# A nanobody against a fish papain-family peptidase, mutation by mutation

The starting design was a 120-residue nanobody set against a peptidase C1A papain C-terminal domain-containing protein from Clupeocephala. The target sequence may represent a single domain.

Target: MCLENGKCLYSVRGKAGYCSDFHILPGGDEGALQAAVASEGPVAVVLNAMLKSFHLSRGGLYNVPNCKAKFINHAVPVVGYGTDAGQDFWLVKNSWGTAWGEEGFIRIARNKNNLCGIASFAVYPTLLFIR

Starting nanobody: QLQLQESGPGLVKPSETLSLTCTVSGGSISSIYSVSGWIRQPPGKGLEWIGIILGLELTNYNPSLENRVTISVDTSKNQFSLKLSSVTAADTAVYYCARGDFKKPRKKHRGQGTLVTVSS

Co-folded model of the target and the binder:
């Protein structure tokens, strides 16, 4: 989105003419989230961190079906993704110290029907960029 | 209609901290769905994003600035803030605050901008 005052000089090339301060991804689209993490780096998301199993995590893949997308309540960055032993995951950095999870990170099952709502509300800063 | 207004000193000395506040009217910032952020435009240059804050606490900063920048929210005043430490003349720019909401992703709002000059 171009800024309200003053035309974006970047519109000359379309790709360079987007004046958005940040980009909000399509809700629930884990494919879009994966593409954004790959191309843009860390993506801010809001997820459901309310279950005790989430709070008490000490490691391992988090794949708890009762972690419903409806009850999002915690904002964290998704910093990566991958597959381990056939299990797709999101790598998430949390803010609860290094004693929690896997040294402060958690791997959350990816492509498991938007587990914990991880793809429901995702945003990253947009670089206004002419190369 | 939601509106944003930047405020803060227009002149900051080198090595000090630039501090700006964005006051939001016409809507609440007390939402996990809120995205708030700061951008700047140095004289004669393009726009440079500084960072965003999602909800009330999750920040994502431009890597070139991340060691010097803090963005925070004060829900009691319906404001969010920028602090940029250890400024130099290169930090002279027009600073804009911006805001979006996941529930209305096409409606993004930006303030009118405030010039901050770093000079001794």
């Amino acid at each position: 989105m171009c800024l309200e005052n003053g035309k974006c000089l970047y519109s000359v090339r379309g790709k360079a003419g987007y004046c958005s301060d940040f980009h909000i991804l399509p809700g629930g689209d884990e494919g879009a989230l994966q593409a954004a993490v790959a191309s843009e780096g860390p993506v801010a998301v809001v997820l459901n961190a309310m279950l005790k199993s989430f709070h008490l995590s000490r490691g391992g893949l988090y794949n708890v079906p009762n972690c419903k997308a409806k009850f999002i309540n915690h904002a964290v960055p998704v910093v990566g993704y991958g597959t381990d032993a056939g299990q797709d995951f999101w790598l998430v950095k949390n803010s609860w110290g290094t004693a929690w999870g896997e040294e402060g990170f958690i791997r959350i099952a990816r492509n498991k029907n938007n587990l914990c709502g991880i793809a429901s509300f995702a945003v990253y800063p947009t670089l206004l960029f002419i190369r | 209609q939601l509106q944003l207004q930047e405020s803060g000193p227009g002149l900051v000395k080198p090595s000090e901290t630039l501090s700006l506040t964005c006051t939001v009217s016409g809507g609440s910032i007390s939402s996990i769905y809120s995205v708030s952020g700061w951008i700047r435009q140095p004289p004669g240059k393009g726009l440079e994003w500084i960072g965003i804050i999602l909800g009330l606490e999750l920040t994502n900063y431009n890597p070139s600035l991340e060691n010097r920048v803090t963005i925070s929210v004060d829900t009691s005043k319906n404001q969010f803030s920028l602090k940029l430490s250890s400024v130099t003349a290169a930090d002279t720019a027009v600073y804009y605050c911006a805001r979006g909401d996941f529930k209305k992703p096409r409606k993004k709002h930006r303030g009118q901008g405030t010039l901050v000059t770093v000079s001794s």

None of these binders was made or assayed; all structures and binding effects are predictions. Numbering runs sequentially along each chain and follows no antibody scheme.

The nanobody lay across a largely hydrophobic set of strands. In CDR2, Leu54 and Leu58 covered the target's Ala44 to Val46 and Ala75 to Pro77. Val35 in CDR1 and Ile52 in CDR2 met the target's Phe22 and Val123, while Phe102 in CDR3 rested on its Ile24 and Phe121 to Val123. Framework Trp49 leaned on the target's Pro125 and Leu127.

Each variant was built from the best design so far and compared with it. Mutations were carried forward only where stated.

## Histidine at 52, leucine at 60

Histidine in place of Ile52, with leucine in place of Asn60, ranked lower. Ile52 had touched the target's Phe22, Val123 and Pro125, and Asn60 had hydrogen-bonded to the backbone of its Pro42. The variant could not be placed reliably. A polar ring on a hydrophobic patch, or the loss of a hydrogen-bonding amide, could have been responsible.

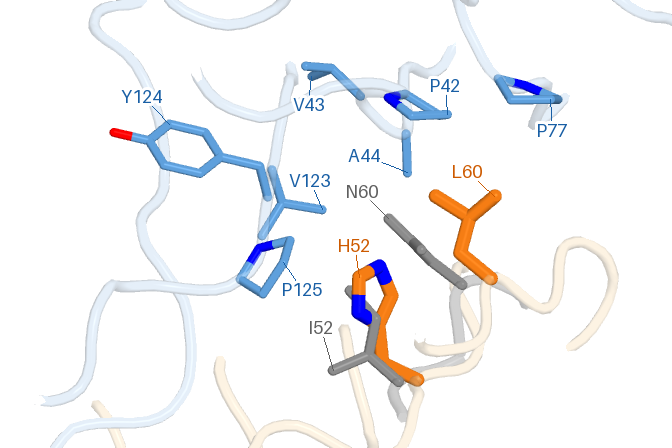
Histidine in place of Ile52 and leucine in place of Asn60, with old side chains gray, new ones orange, and target residues including Pro42, Val123 and Pro125 blue. Here and below, any dashes link polar atoms that lie close in one sampled model; the text counts only contacts that most of the models share.

## Phenylalanine at 52, tryptophan at 58

Computed binding went down with phenylalanine in place of Ile52 and tryptophan in place of Leu58. The original side chains had fitted against the target's strands, Leu58 on Ala44, Ala75, Val76 and Pro77. No dependable pose emerged. Both replacements were hydrophobic, so size or shape was the likelier problem, at either position or both.

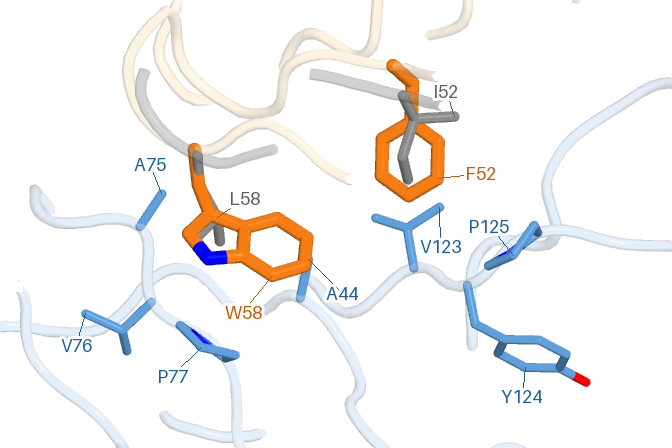
Phenylalanine in place of Ile52 and tryptophan in place of Leu58, near the target's Ala44, Pro77 and Val123.

## Tryptophan at 36

Tryptophan in place of Ser36 left the ranking about the same. Neither side chain made lasting contact with the target from this CDR1 position, which may explain why so much extra bulk mattered so little.

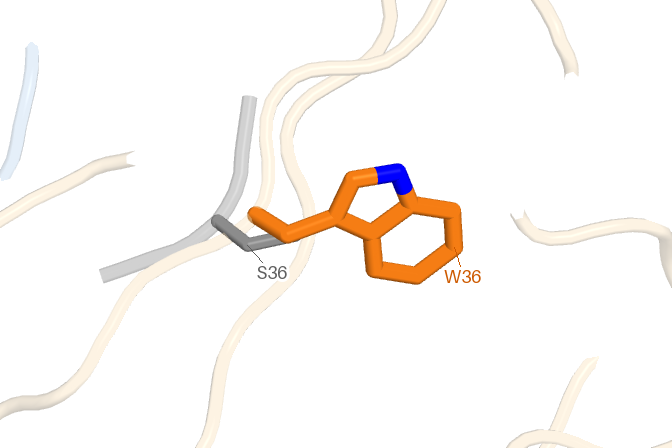
Tryptophan in place of Ser36, with no target residue near enough to draw.

## Tryptophan at 36, asparagine at 55

Tryptophan in place of Ser36, now with asparagine in place of Gly55, ranked far higher. Gly55 had made no consistent contact, whereas Asn55 lay against the target's Val46 and hydrogen-bonded to the backbone of its Asn73. The pose shifted: the binder's Glu57 gained a bond to the backbone of target Ala75, while Asn60 lost its bond to target Pro42.

Trp36 still had no lasting contact and had been neutral alone. The gain therefore pointed to Asn55, perhaps through anchoring CDR2 to exposed backbone, although help from Trp36 could not be excluded. Both mutations were carried forward.

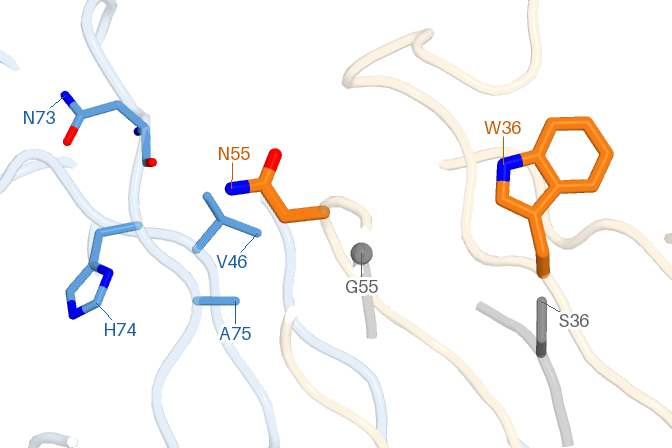
Asparagine in place of Gly55 and tryptophan in place of Ser36, with the target's Val46, Asn73, His74 and Ala75.

## Asparagine at 108

With asparagine in place of Lys108, computed binding went up sharply. This CDR3 lysine had formed a salt bridge with the target's Asp21 and contacted its Phe22. Asn108 instead nestled against the target's Ser20 and Asp21, hydrogen-bonding to the serine and to the aspartate's backbone.

The pose shifted again, bringing framework Ile39 onto the target's Asp21 and Leu127, and framework Gln41 onto its Glu4. The shorter side chain may have let this face of the nanobody settle closer. This became the best design so far.

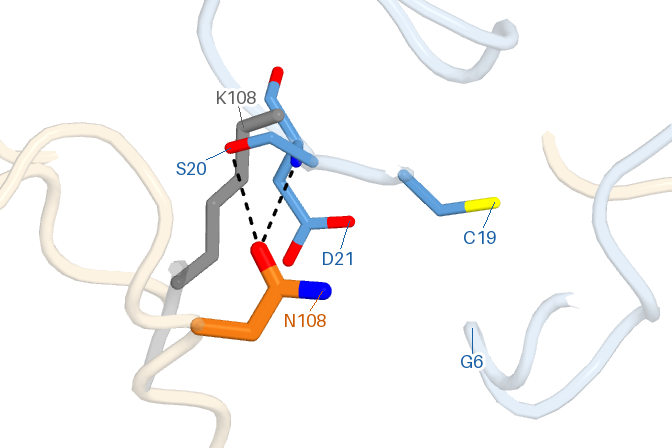
Asparagine in place of Lys108 beside the target's Ser20 and Asp21, with the old binder laid onto the new pose.

## Tyrosine at 54, serine at 57

Tyrosine in place of Leu54 and serine in place of Glu57 made the design far less likely to bind, by the model. Tyr54 gave up leucine's contacts with the target's Val45, Val46 and Val123, reaching its Val76 and Pro77 instead. Ser57 lost glutamate's hydrogen bonds to the target's His74 and Ala75 backbone. Displaced packing and missing bonds were both plausible causes.

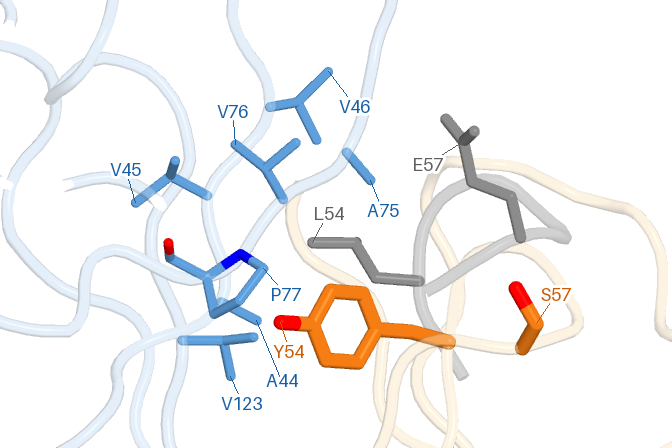
Tyrosine in place of Leu54 and serine in place of Glu57, near the target's Ala44 to Val46 and Ala75 to Pro77.

## Leucine at 108

Leucine in place of Asn108 ranked far lower, and the model found no trustworthy placement. Leucine resembles asparagine in size, but its side chain cannot reproduce the hydrogen bonds to the target's Ser20 and Asp21 backbone. This loop appeared to need a polar partner.

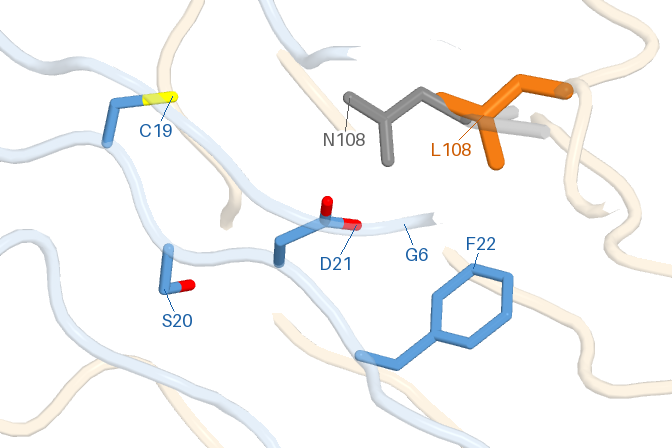
Leucine in place of Asn108, with the target's Ser20, Asp21 and Phe22.

## Methionine at 60, serine at 101

The design ranked higher with methionine in place of Asn60 and serine in place of Asp101. By this stage Asn60 only grazed the target's Pro42 and Pro125. Met60 packed against its Pro42 and Ala44, suggesting that a flexible nonpolar chain used the space better than an amide without a target bond. Position 101 merely brushed the target's Ile24 before and after. Both mutations were kept, though this pairing alone could not divide the credit.

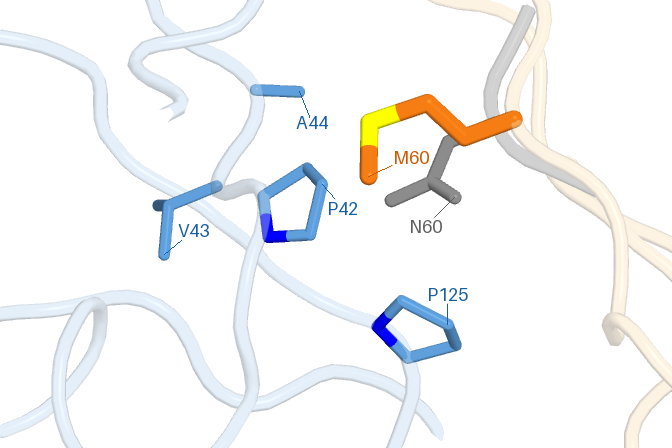
Methionine in place of Asn60, beside the target's Pro42, Ala44 and Pro125.

## Asparagine at 60, alanine at 100

Asparagine in place of Met60, with alanine in place of Gly100, sent computed binding steeply down. The packing on the target's Pro42 and Ala44 faded. Ala100 gained contact with target Phe22, but the binder's Ile32 left target Phe121. Losing methionine probably hurt, and the new methyl group may also have disturbed CDR3.

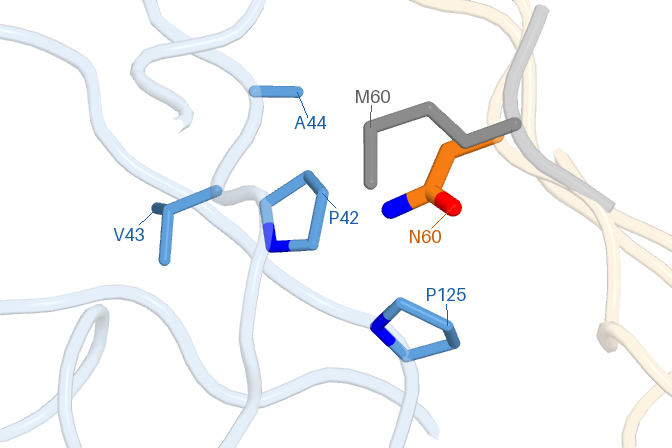
Asparagine in place of Met60, near the target's Pro42, Ala44 and Pro125.

## Glycine at 106

Glycine in place of Arg106 made no appreciable difference to the ranking. Arginine had rested on the target's Tyr18, which glycine scarcely reached, while the binder's Gln41 regained contact with target Glu4. The packing on Tyr18 seemed dispensable.

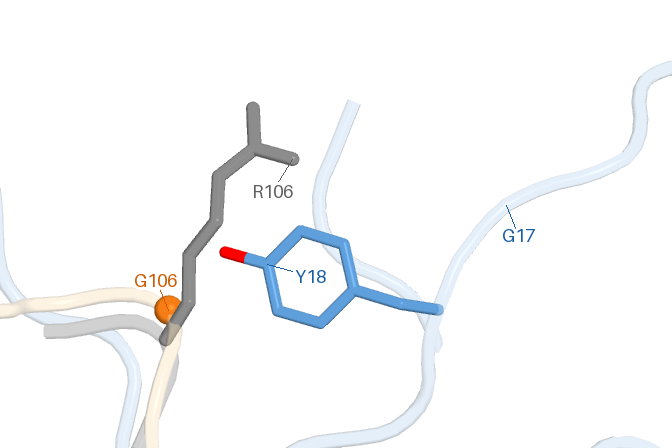
Glycine in place of Arg106, beside the target's Gly17 and Tyr18.

## Alanine at 101, tyrosine at 102

By the model, binding was far less likely with alanine in place of Ser101 and tyrosine in place of Phe102. Phe102 had spanned the target's Ile24, Phe121, Ala122 and Val123; tyrosine retained only Phe121. Elsewhere in CDR3, Pro105 left target Ile24 and Asn108 lost its bond to the target's Asp21 backbone.

Burying a hydroxyl without a partner is costly, which could explain the ring's retreat. Ala101 stayed at the margin, but its effect was not isolated.

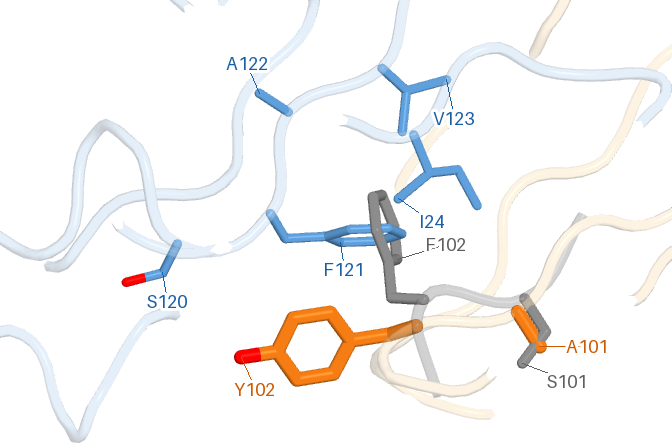
Tyrosine in place of Phe102 and alanine in place of Ser101, with the target's Ile24 and Phe121 to Val123.

## Phenylalanine at 58, methionine at 106

Phenylalanine in place of Leu58 and methionine in place of Arg106 ranked lower. Both kept their predecessors' partners, but the binder's Glu57 lost its hydrogen bonds to target His74 and Ala75, and Leu54 slipped off target Val45. Since position 106 had tolerated glycine, suspicion fell on the larger ring at 58, which may have displaced its CDR2 neighbors.

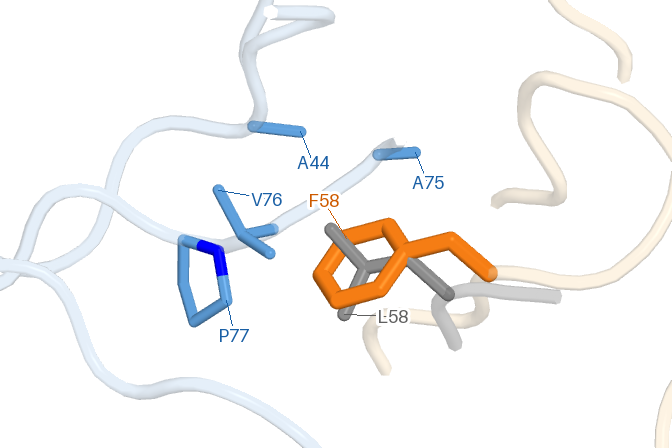
Phenylalanine in place of Leu58, against the target's Ala44, Ala75, Val76 and Pro77.

## Alanine at 100, glutamine at 101

Computed binding fell with alanine in place of Gly100 and glutamine in place of Ser101. Ala100 again met the target's Phe22, and Gln101 only skimmed its Ile24. The binder's Ile32 left target Phe121, and Asn108 lost its bond to the target's Asp21 backbone. CDR3 may need glycine's compactness or backbone freedom, although alanine came with another mutation both times.

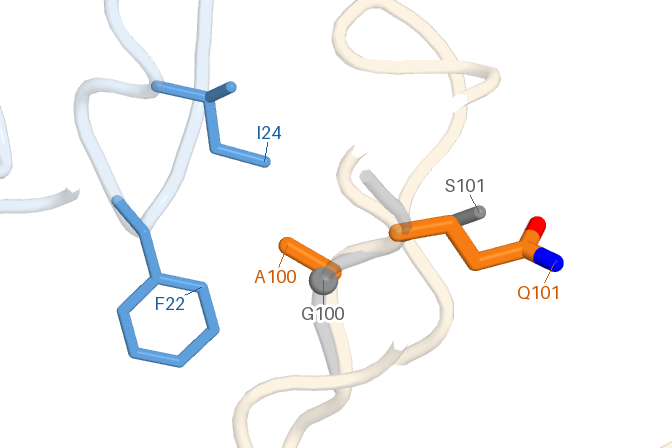
Alanine in place of Gly100 and glutamine in place of Ser101, near the target's Phe22 and Ile24.

## Aspartate at 106, lysine at 108

Aspartate in place of Arg106 and lysine in place of Asn108 left computed binding roughly level. Asp106 still touched the target's Tyr18, and Lys108 traded asparagine's hydrogen bonds for a salt bridge with target Asp21. This fitted a preference for polar side chains at 108, but the contacts did not explain why asparagine's earlier large advantage was absent here.

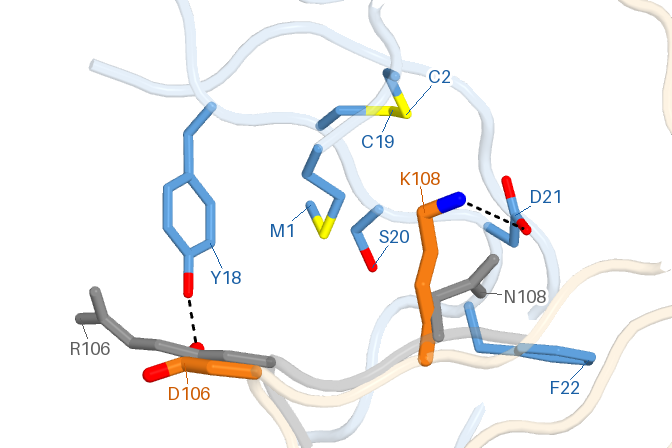
Lysine in place of Asn108 and aspartate in place of Arg106, with the target's Tyr18, Ser20 and Asp21.

## Methionine at 35, aspartate at 58

The variant with methionine in place of Val35 and aspartate in place of Leu58 ranked far lower. Asp58 hydrogen-bonded to the target's His74 but abandoned leucine's entire hydrophobic patch. Met35 exchanged target Phe22 for Phe121, which the binder's Ile32 and Tyr33 left as the pose shifted. A charge probably suited the nonpolar surface poorly, though Met35 may have contributed.

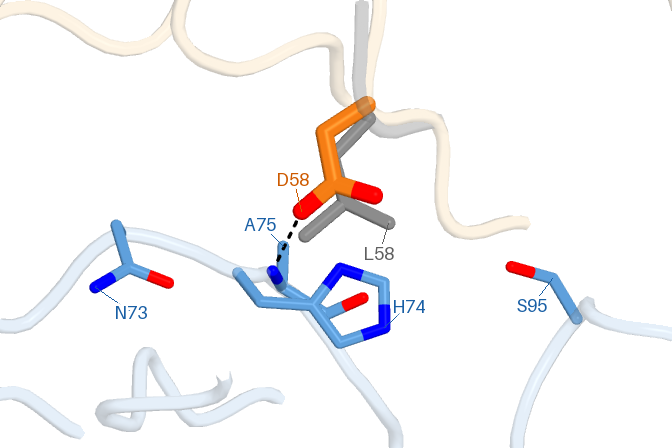
Aspartate in place of Leu58 near the target's Asn73, His74 and Ala75, with the old binder laid onto the new pose.

## Aspartate at 101

With aspartate in place of Ser101, the ranking held about steady. Either residue made only glancing contact with the target's Ile24. Because this reversal kept Met60, it indicated that methionine had supplied the gain when positions 60 and 101 changed together.

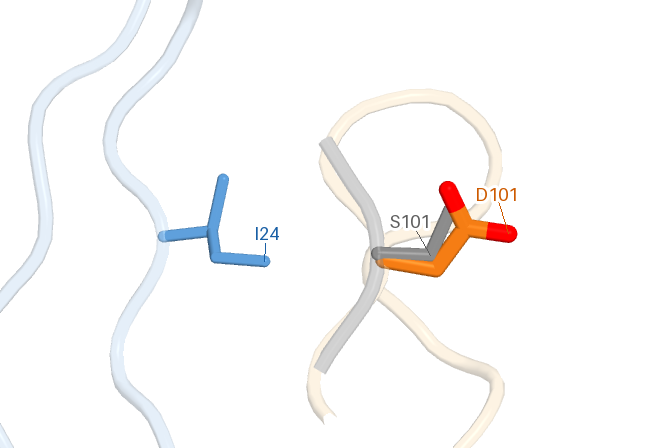
Aspartate in place of Ser101, beside the target's Ile24.

## Lysine at 101

Lysine in place of Ser101 drove computed binding far down. Where serine had hardly met the target, lysine formed a salt bridge with its Asp21. The pose shifted, however, separating the binder's Ile32 from target Phe121 and Leu47 from target Leu127, and breaking Asn55's bond to the target's Asn73 backbone. The new charge pair may have pulled the nanobody out of a better overall fit.

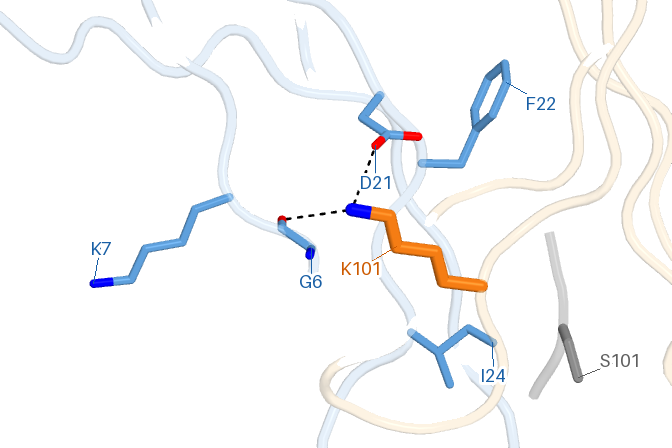
Lysine in place of Ser101, with the target's Asp21, Phe22 and Ile24.

## The best design and what the target favors

The best design overall was the variant that introduced Met60 and Ser101, on top of Trp36, Asn55 and Asn108. It ranked far higher than the start, with a confidently predicted interface.

Final nanobody: QLQLQESGPGLVKPSETLSLTCTVSGGSISSIYSVWGWIRQPPGKGLEWIGIILNLELTMYNPSLENRVTISVDTSKNQFSLKLSSVTAADTAVYYCARGSFKKPRKNHRGQGTLVTVSS

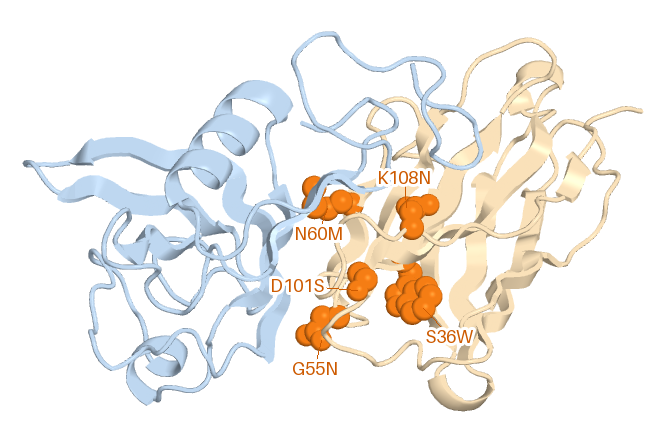
The final complex, with the target pale blue, the binder pale orange and side chains that differ from the start as orange spheres.

The predictions favor a closely fitted hydrophobic center on the target's strands: aliphatic Val35, Ile52, Leu54 and Leu58, methionine at 60, and phenylalanine at 102. Around it they favor polar anchors, with Asn55 and Glu57 bonding to the target's Asn73 to Ala75 stretch and Asn108 to its Ser20 and Asp21. Lysine also served at 108 when paired with Asp106. Binder positions 36 and 106 appeared tolerant, and 101 accepted serine or aspartate.

The clearest things to avoid are leucine at 108 and lysine at 101, each heavily penalized on its own. Paired mutations also argue, less directly, against aromatic rings at 52, 54 and 58, a charge at 58, a shortened side chain at 57, alanine at 100 and tyrosine at 102. The model favors added contacts that preserve the hydrophobic center and its polar anchors together.